Changes to a nanobody directed at an actinomycete DUF1844 protein

The target was a DUF1844 domain-containing protein from Actinomycetes, possibly a single domain of it: MAQEPHSTSATRDLMRLSAVEILGAHATDLMTAAAVKLGLFENTEEEQDLAEARILIEALAGLINAAAPQLGHHHAAPLRDGLSTLQKAFREAQEIPDPPGEGPGEGQSRRR

The starting nanobody, numbered sequentially rather than by an antibody scheme, was: EVQLVESGGGLVQAGGSLRLSCVASGITSLSPFFAWYRQPPGNERDWVATILSKKTYYADSVKGRFTVSRDNAKNTLYLQMNSLEPEDTATYYCWDFGREIWGQGTLVTVSS

Predicted structure:
């Protein structure tokens, strides 16, 4: 039986997941998307788009910063490590790197 | 079902070398984003090294001694560990950022 009213099925899937699982899945999607836009997959090297990568890395940083207290150290630490790696890769891809502290996601760790 | 399986651990004398392998089974590895972590006895998991496609990044404590690499044809991630110290004793895990899965770990014991 392959029927799928998208809204109903999506709602049931979300009802079975914890917030931690949902946030983790979205964070990893953003990490993967950012790596794609950095042209870091073999089949994406010619499609590097730093403007798009910046947007995704910025969004990822915001998600991690907001969610980290709720995720706990065990889940948040690998996400922060992945973010840090993407930020380094972004800086390495720039012809003229952003000044320290001015790269994507670097300002979101600042306290307001 | 996707699984990561680490191997290559064992007992080695200080100053020695080991090569760890992490084989991804059940799929082709679509994510370029992998890391090695280690968990010393009685401690939390610590980040060791990350590979993002062709780019590699290392914790300060292992920089210059450890080298991460990958063989895409074999879906295998490697960690070459040289100049091992007793402080490197830990269970070593590989981590796939794109799927949020850990391997089962392989124990490395460095004797003095």
């Amino acid at each position: 039986m392959a029927q799928e009213p998208h809204s109903t099925s999506a709602t049931r899937d979300l009802m079975r997941l914890s917030a931690v699982e949902i946030l983790g899945a979205h964070a990893t999607d953003l990490m993967t998307a950012a790596a794609v836009k950095l042209g870091l997959f073999e089949n994406t090297e010619e499609e590097q788009d730093l403007a798009e990568a910046r947007i995704l890395i910025e969004a990822l940083a915001g998600l991690i910063n907001a969610a980290a207290p709720q995720l706990g150290h065990h889940h948040a630490a690998p996400l922060r490590d992945g973010l840090s790696t993407l930020q380094k890769a972004f800086r390495e891809a720039q012809e003229i790197p952003d000044p320290p502290g001015e790269g994507p996601g670097e300002g979101q760790s600042r306290r307001r | 079902e996707v699984q990561l399986v680490e191997s290559g651990g064992g007992l080695v004398q200080a100053g020695g070398s080991l090569r760890l392998s992490c084989v991804a089974s059940g799929i082709t590895s679509l994510s370029p984003f992998f890391a090695w972590y280690r968990q010393p006895p009685g401690n939390e998991r610590d980040w060791v090294a990350t590979i993002l496609s062709k780019k590699t990044y290392y914790a300060d404590s292992v920089k210059g001694r450890f080298t991460v690499s990958r063989d895409n044809a074999k879906n295998t991630l490697y960690l070459q560990m040289n100049s091992l110290e007793p402080e490197d004793t830990a269970t070593y895990y590989c981590w796939d950022f794109g799927r949020e899965i850990w391997g089962q770990g392989t124990l490395v014991t460095v004797s003095s």

All structures and binding changes described here were computed, and none was measured in the lab.

The first mutant changed the binder's glycine 98 to aspartate. This CDR3 glycine only grazed the target's Thr28 and Thr32. Bearing the substitution, the binder was predicted to bind about as strongly as before, so the starting design remained the incumbent. Asp98 formed a hydrogen bond to Thr32, whose benefit may have been offset by the cost of taking a charged group out of water.

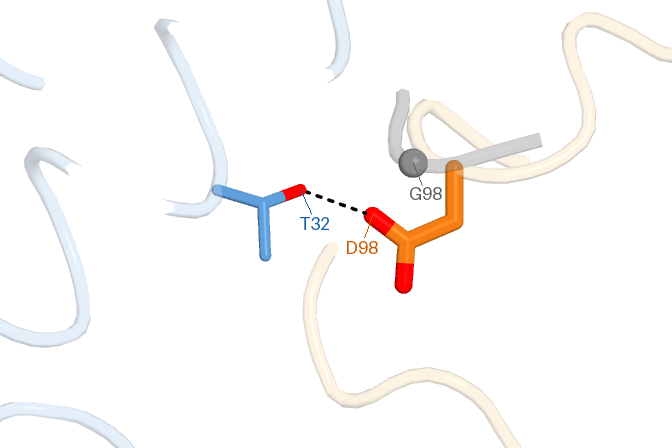
Glycine 98 to aspartate beside the target's Thr32, with the old side chain in gray, the new one in orange and target residues in blue. The close-ups each come from a single predicted structure, whose polar contacts are dashed; some don't hold up in repeat predictions, and the text doesn't count them.

Next door in CDR3, phenylalanine 97 was changed to leucine. The ring had rested against the target's Met31 and Gly82. Predicted affinity turned out lower, and the change was dropped. Leu97 reached only Met31, and elsewhere the binder's Thr50 left the target's Thr85 while its Asn72 gained a hydrogen bond to the target's Glu42. With contacts shifting in several places, the cause was hard to assign.

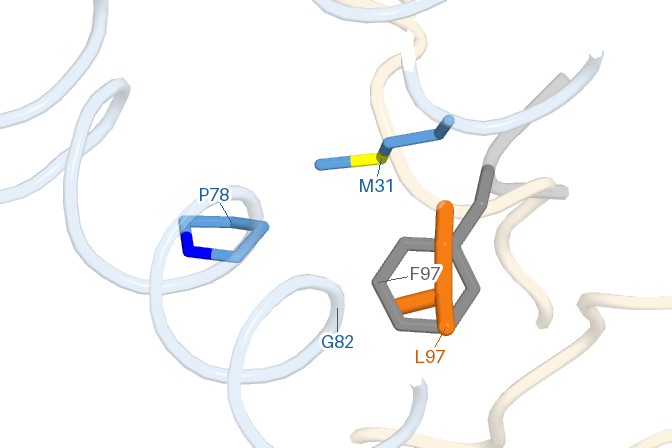
Phenylalanine 97 to leucine, with the target's Met31, Pro78 and Gly82.

In CDR2, tyrosine 57 was changed to histidine. The tyrosine lay along Thr85, Lys88 and Glu92 of a target helix and hydrogen-bonded to Glu92. The change was predicted to be highly detrimental to binding. His57 touched only Lys88, which suggested that the smaller ring could neither cover the same stretch of helix nor reach the glutamate.

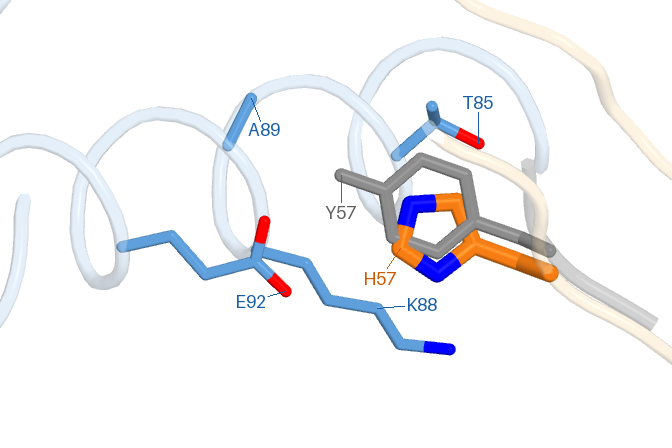
Tyrosine 57 to histidine, with the target's Thr85, Lys88 and Glu92.

Another CDR2 mutant changed leucine 52 to phenylalanine, where the leucine had contacted the target's Leu40 and Thr85. Recognition of the target was expected to continue essentially unaltered, and the incumbent stood. Phe52 extended its reach to Ala35, Phe41 and Leu86. However, among other shifts, the binder's Phe33 lost the target's Gly82 and Leu86, so the larger ring seemed to redistribute packing more than add to it.

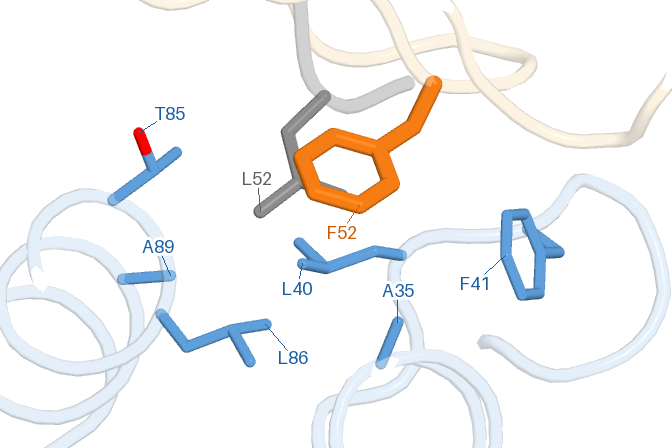
Leucine 52 to phenylalanine among the target's Ala35, Leu40, Phe41, Thr85 and Leu86.

The same leucine 52, between the target's Leu40 and Thr85, was then changed to serine. With this substitution the binder was predicted to bind far less strongly. The complex could not be modelled reliably, leaving no new contacts to interpret. Since phenylalanine had been tolerated, the site probably needed nonpolar bulk that a small hydroxyl side chain could not supply.

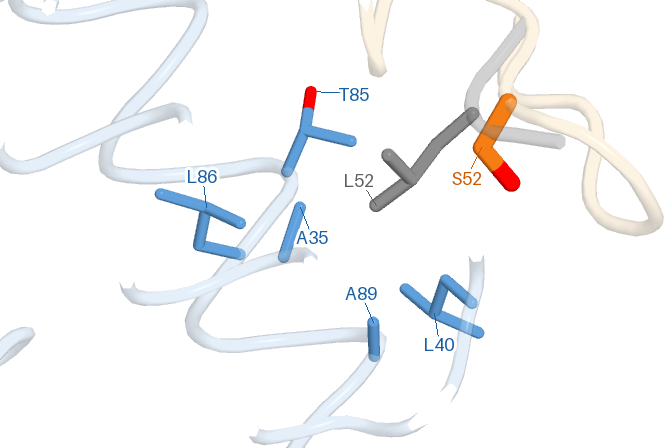
Leucine 52 to serine, overlaid on the earlier design's pose, with the target's Leu40, Thr85 and Leu86.

Tyrosine 57 to arginine replaced the ring that contacted the target's Thr85, Lys88 and Glu92. Computed affinity came out much lower, again without a trustworthy binding arrangement. Arginine could in principle pair with Glu92, but it would also put a positive charge near Lys88 and a flexible chain where a rigid ring had been.

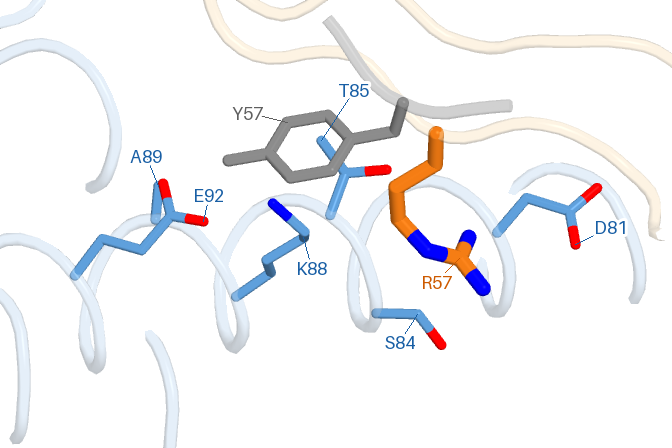
Tyrosine 57 to arginine, with the target's Thr85, Lys88 and Glu92.

Serine 53 to glycine removed a CDR2 side chain that lay against the target's Leu40, at a position that also hydrogen-bonded to the Leu40 backbone. The change was predicted to benefit binding, and this mutant became the incumbent. Gly53 hardly touched Leu40, so the contacts did not explain the gain. Glycine permits backbone angles that other residues disfavor, and it may have let the CDR2 turn settle more easily.

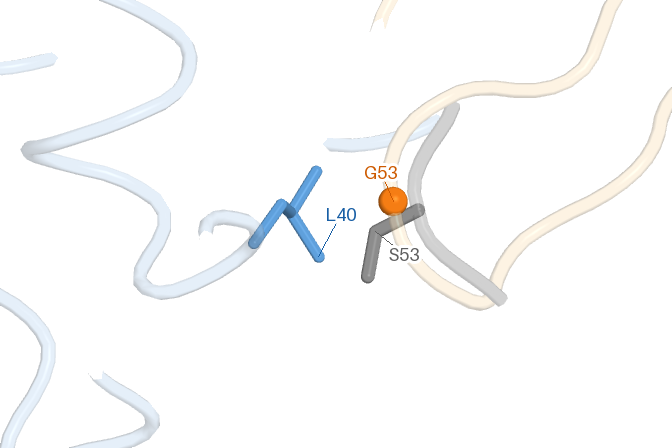
Serine 53 to glycine beside the target's Leu40.

With Gly53 in place, glycine 98 was changed to asparagine. In this incumbent the glycine made only marginal contact with the target's Thr28. Modelled recognition stayed about the same, and the change was not kept. Asn98 hydrogen-bonded to Thr32 as aspartate had, suggesting that a polar contact here brought little net benefit, with or without a charge.

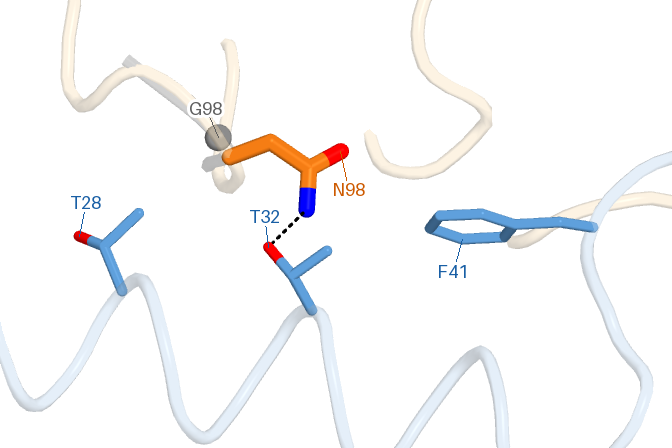
Glycine 98 to asparagine, with the target's Thr28, Thr32 and Phe41.

Lysine 54 to valine altered a CDR2 residue that just brushed the target's Leu40. The resulting binder was predicted to bind with roughly unchanged strength, so Lys54 stayed. Val54 leaned on Leu40, and their backbones shared a hydrogen bond. These additions, apparently at the margin of the interface, were not reflected in the outcome.

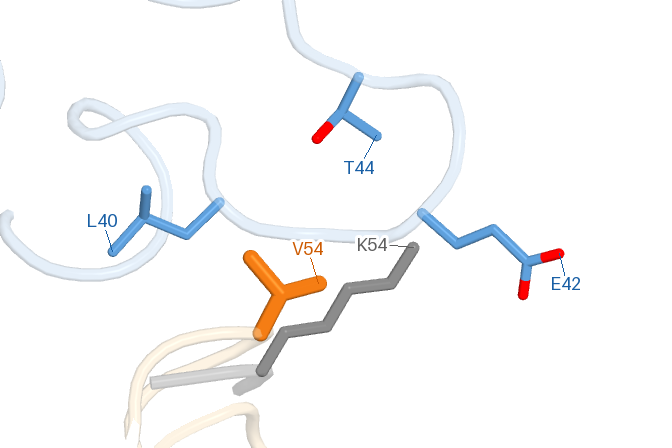
Lysine 54 to valine near the target's Leu40, Glu42 and Thr44.

Tyrosine 57, still spanning the target's Thr85, Lys88 and Glu92, was changed to lysine. Predicted affinity fell steeply. Lys57 touched Ser84, Thr85 and Lys88 and hydrogen-bonded to Ser84, but did not engage Glu92. The binder's Phe33 also came away from the target's Gly82, Thr85 and Leu86, so losing the tyrosine appeared to loosen packing well beyond its own site.

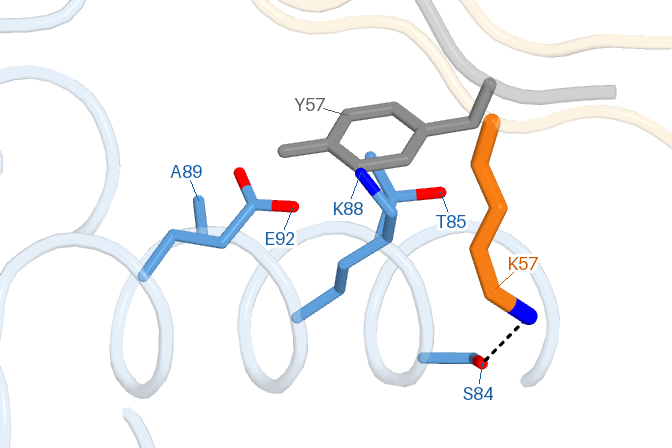
Tyrosine 57 to lysine, with the target's Ser84, Thr85, Lys88 and Glu92.

In CDR1, phenylalanine 33 was changed to tryptophan. The phenylalanine sat between target helices, against Met31, Gly82, Thr85 and Leu86. The change was predicted to be beneficial, and the mutant carrying Gly53 and Trp33 became the incumbent. Trp33 kept Met31, Gly82 and Leu86 and reached Ala35, while the binder's Leu52 gained the target's Phe41 and its Glu100 hydrogen-bonded to the target's Thr28. The larger indole probably filled this mostly nonpolar hollow more completely, helped by the room that alanine and glycine leave.

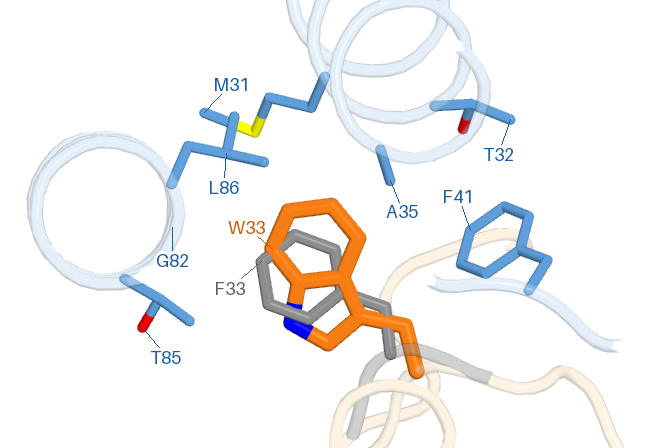
Phenylalanine 33 to tryptophan among the target's Met31, Ala35, Gly82, Thr85 and Leu86.

Phenylalanine 97 to leucine was tried again on this incumbent, where the ring still met the target's Met31 and Gly82. Recognition was expected to deteriorate, and Phe97 was retained. Leu97 touched Thr28 and Met31 but not Gly82. The same result in two backgrounds suggested that branched leucine fitted this spot poorly, though it did not show that a ring was required.

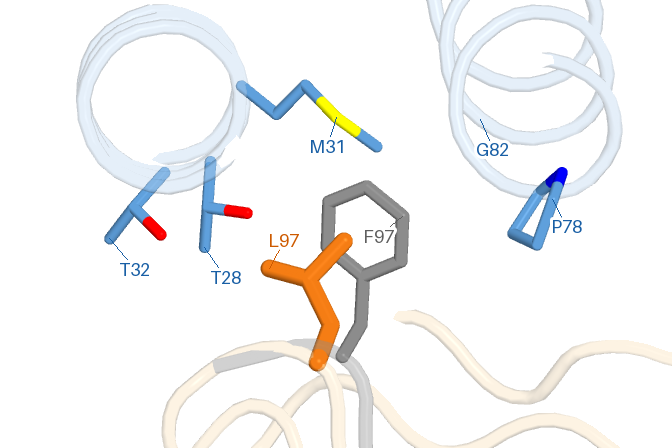
Phenylalanine 97 to leucine, with the target's Thr28, Met31, Pro78 and Gly82.

Glycine 98, which still scarcely reached the target's Thr28, was changed to isoleucine. Bearing this substitution, the binder was predicted to bind more strongly, and Ile98 joined Gly53 and Trp33 in the incumbent. The new side chain pressed against Thr32. Threonine offers a methyl group as well as a hydroxyl, and covering it with a nonpolar residue seemed to pay better than hydrogen-bonding to it, although aspartate and asparagine had been tried on earlier backgrounds.

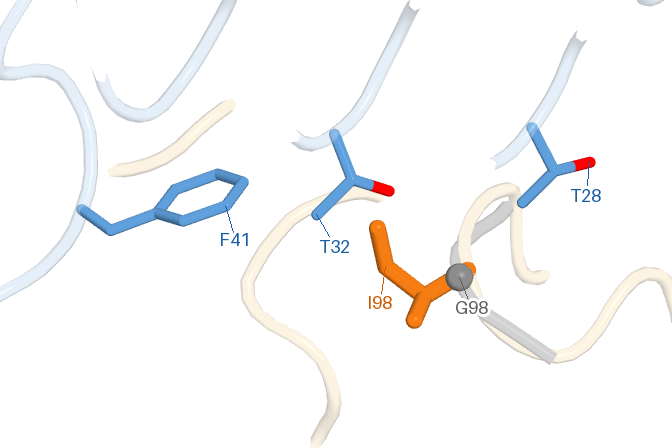
Glycine 98 to isoleucine, with the target's Thr28, Thr32 and Phe41.

Further along CDR3, glutamate 100 was changed to glutamine. The glutamate lay against the target's Thr28 and hydrogen-bonded to it. Computed affinity was essentially unchanged, and the incumbent stood. Gln100 reproduced both interactions, so the negative charge was probably unimportant with this uncharged partner.

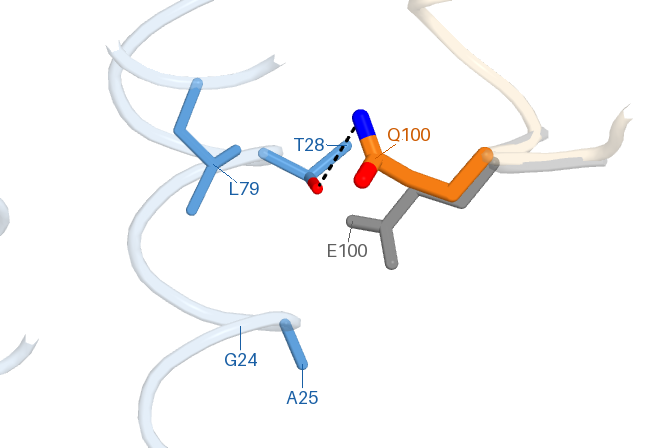
Glutamate 100 to glutamine, with the target's Gly24, Ala25 and Thr28.

Tyrosine 57 to asparagine put a short amide where the ring had contacted the target's Thr85, Lys88 and Glu92. It was predicted to be very harmful to binding. Asn57 touched and hydrogen-bonded to Lys88 alone. New contacts from the binder's Leu52 to the target's Thr85 and from its Lys55 to the target's Ala89 evidently did not replace the tyrosine's broad surface and its bond to Glu92.

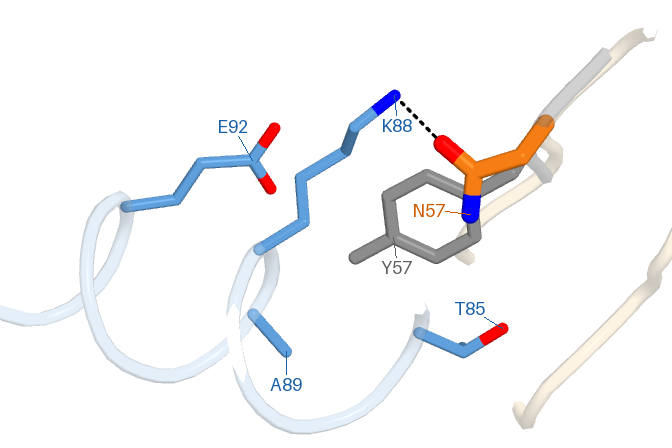
Tyrosine 57 to asparagine, with the target's Thr85, Lys88, Ala89 and Glu92.

Tyrosine 57 was also changed to leucine, a purely nonpolar side chain facing the target's Thr85, Lys88 and Glu92. Recognition was expected to deteriorate, though less severely than with the other replacements here. Leu57 held Thr85 and Lys88 but lost Glu92. Elsewhere, the binder's Trp33 left the target's Ala35, and its Lys54 formed a salt bridge with the target's Glu45. Nonpolar packing seemed to do part of the tyrosine's job, with the hydroxyl's reach to Glu92 perhaps supplying the rest.

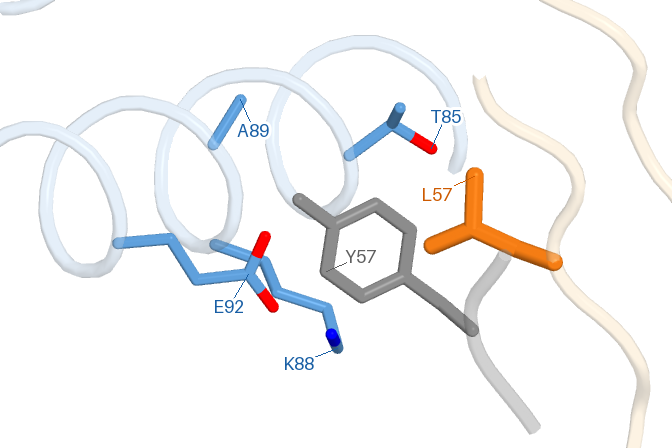
Tyrosine 57 to leucine beside the target's Thr85, Lys88 and Glu92.

Nearby in CDR2, lysine 55 was changed to phenylalanine. The lysine ran along the target's Leu40 and ended in a salt bridge with Glu92. This mutant was predicted to bind far less strongly. Phe55 kept Leu40 but could not pair with the glutamate. The binder's Tyr57 also lost its hold on Glu92, and its Trp33 lost a contact with the target's Thr85. The lysine and tyrosine therefore appeared to secure Glu92 together.

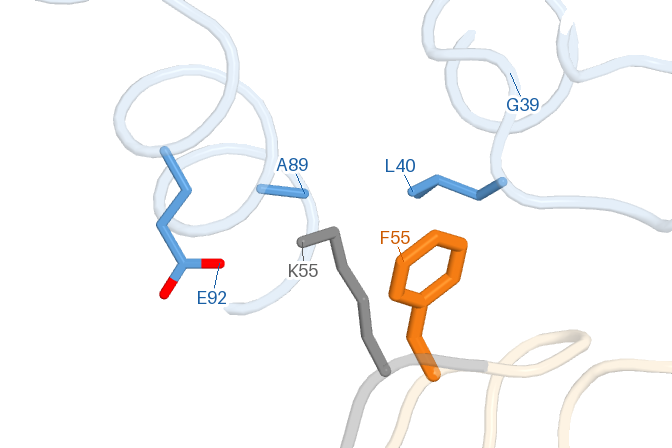
Lysine 55 to phenylalanine, with the target's Leu40, Ala89 and Glu92.

Phenylalanine 97 to glutamate placed an acid where the ring had met the target's Met31, Pro78 and Gly82. Predicted affinity turned out about the same, and the incumbent was kept. Glu97 touched only Met31, and the binder's Trp33 lost the target's Thr85. The contacts did not explain why glutamate was tolerated when leucine was not.

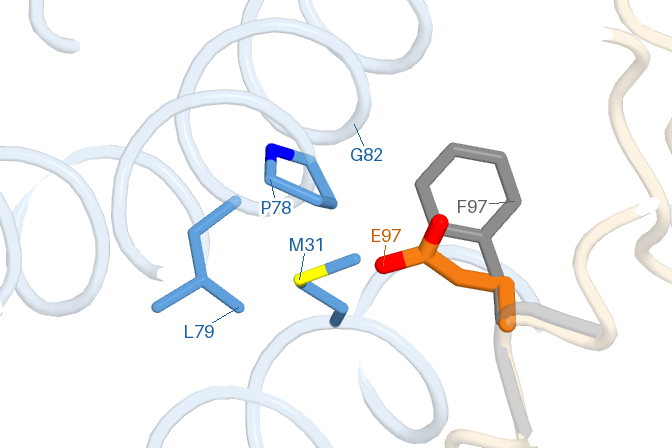
Phenylalanine 97 to glutamate, with the target's Met31, Pro78 and Gly82.

The best design overall combined serine 53 to glycine, phenylalanine 33 to tryptophan and glycine 98 to isoleucine. It was predicted to bind far better than the starting nanobody, and its interface was modelled with confidence.

Its sequence was: EVQLVESGGGLVQAGGSLRLSCVASGITSLSPWFAWYRQPPGNERDWVATILGKKTYYADSVKGRFTVSRDNAKNTLYLQMNSLEPEDTATYYCWDFIREIWGQGTLVTVSS

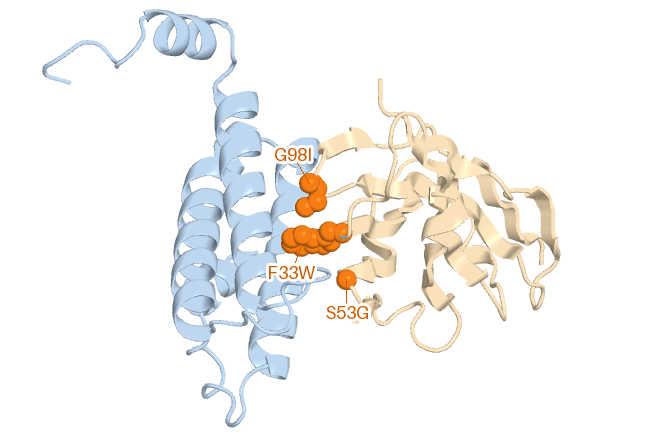
The final complex, with the target in pale blue, the binder in pale orange and the side chains that differ from the start as orange spheres.

Taken together, the predictions favored nonpolar bulk against the target's helices and adjoining loop. Tryptophan was preferred at binder position 33, facing Met31, Ala35, Gly82, Thr85 and Leu86, and isoleucine at 98, facing Thr32. Position 52, by the target's Leu40 and Phe41, accepted leucine or phenylalanine, with glycine favored beside it at 53. The target's Glu92 was best served by the binder's Lys55 and Tyr57 together, one giving a salt bridge and the other a ring with a hydrogen-bonding tip. The binder's Tyr37 and Trp47 on the target's Asp81, and its Trp95 and Trp102 on Pro78, also carried the modelled interface but were never varied.

The predictions argued against every tested replacement of the binder's Tyr57, and against phenylalanine at 55, serine at 52 and leucine at 97. They were largely indifferent to valine at 54, glutamate at 97, glutamine at 100 and added hydrogen bonds from 98. On this target they favored filling nonpolar space while keeping the pairing with Glu92 intact.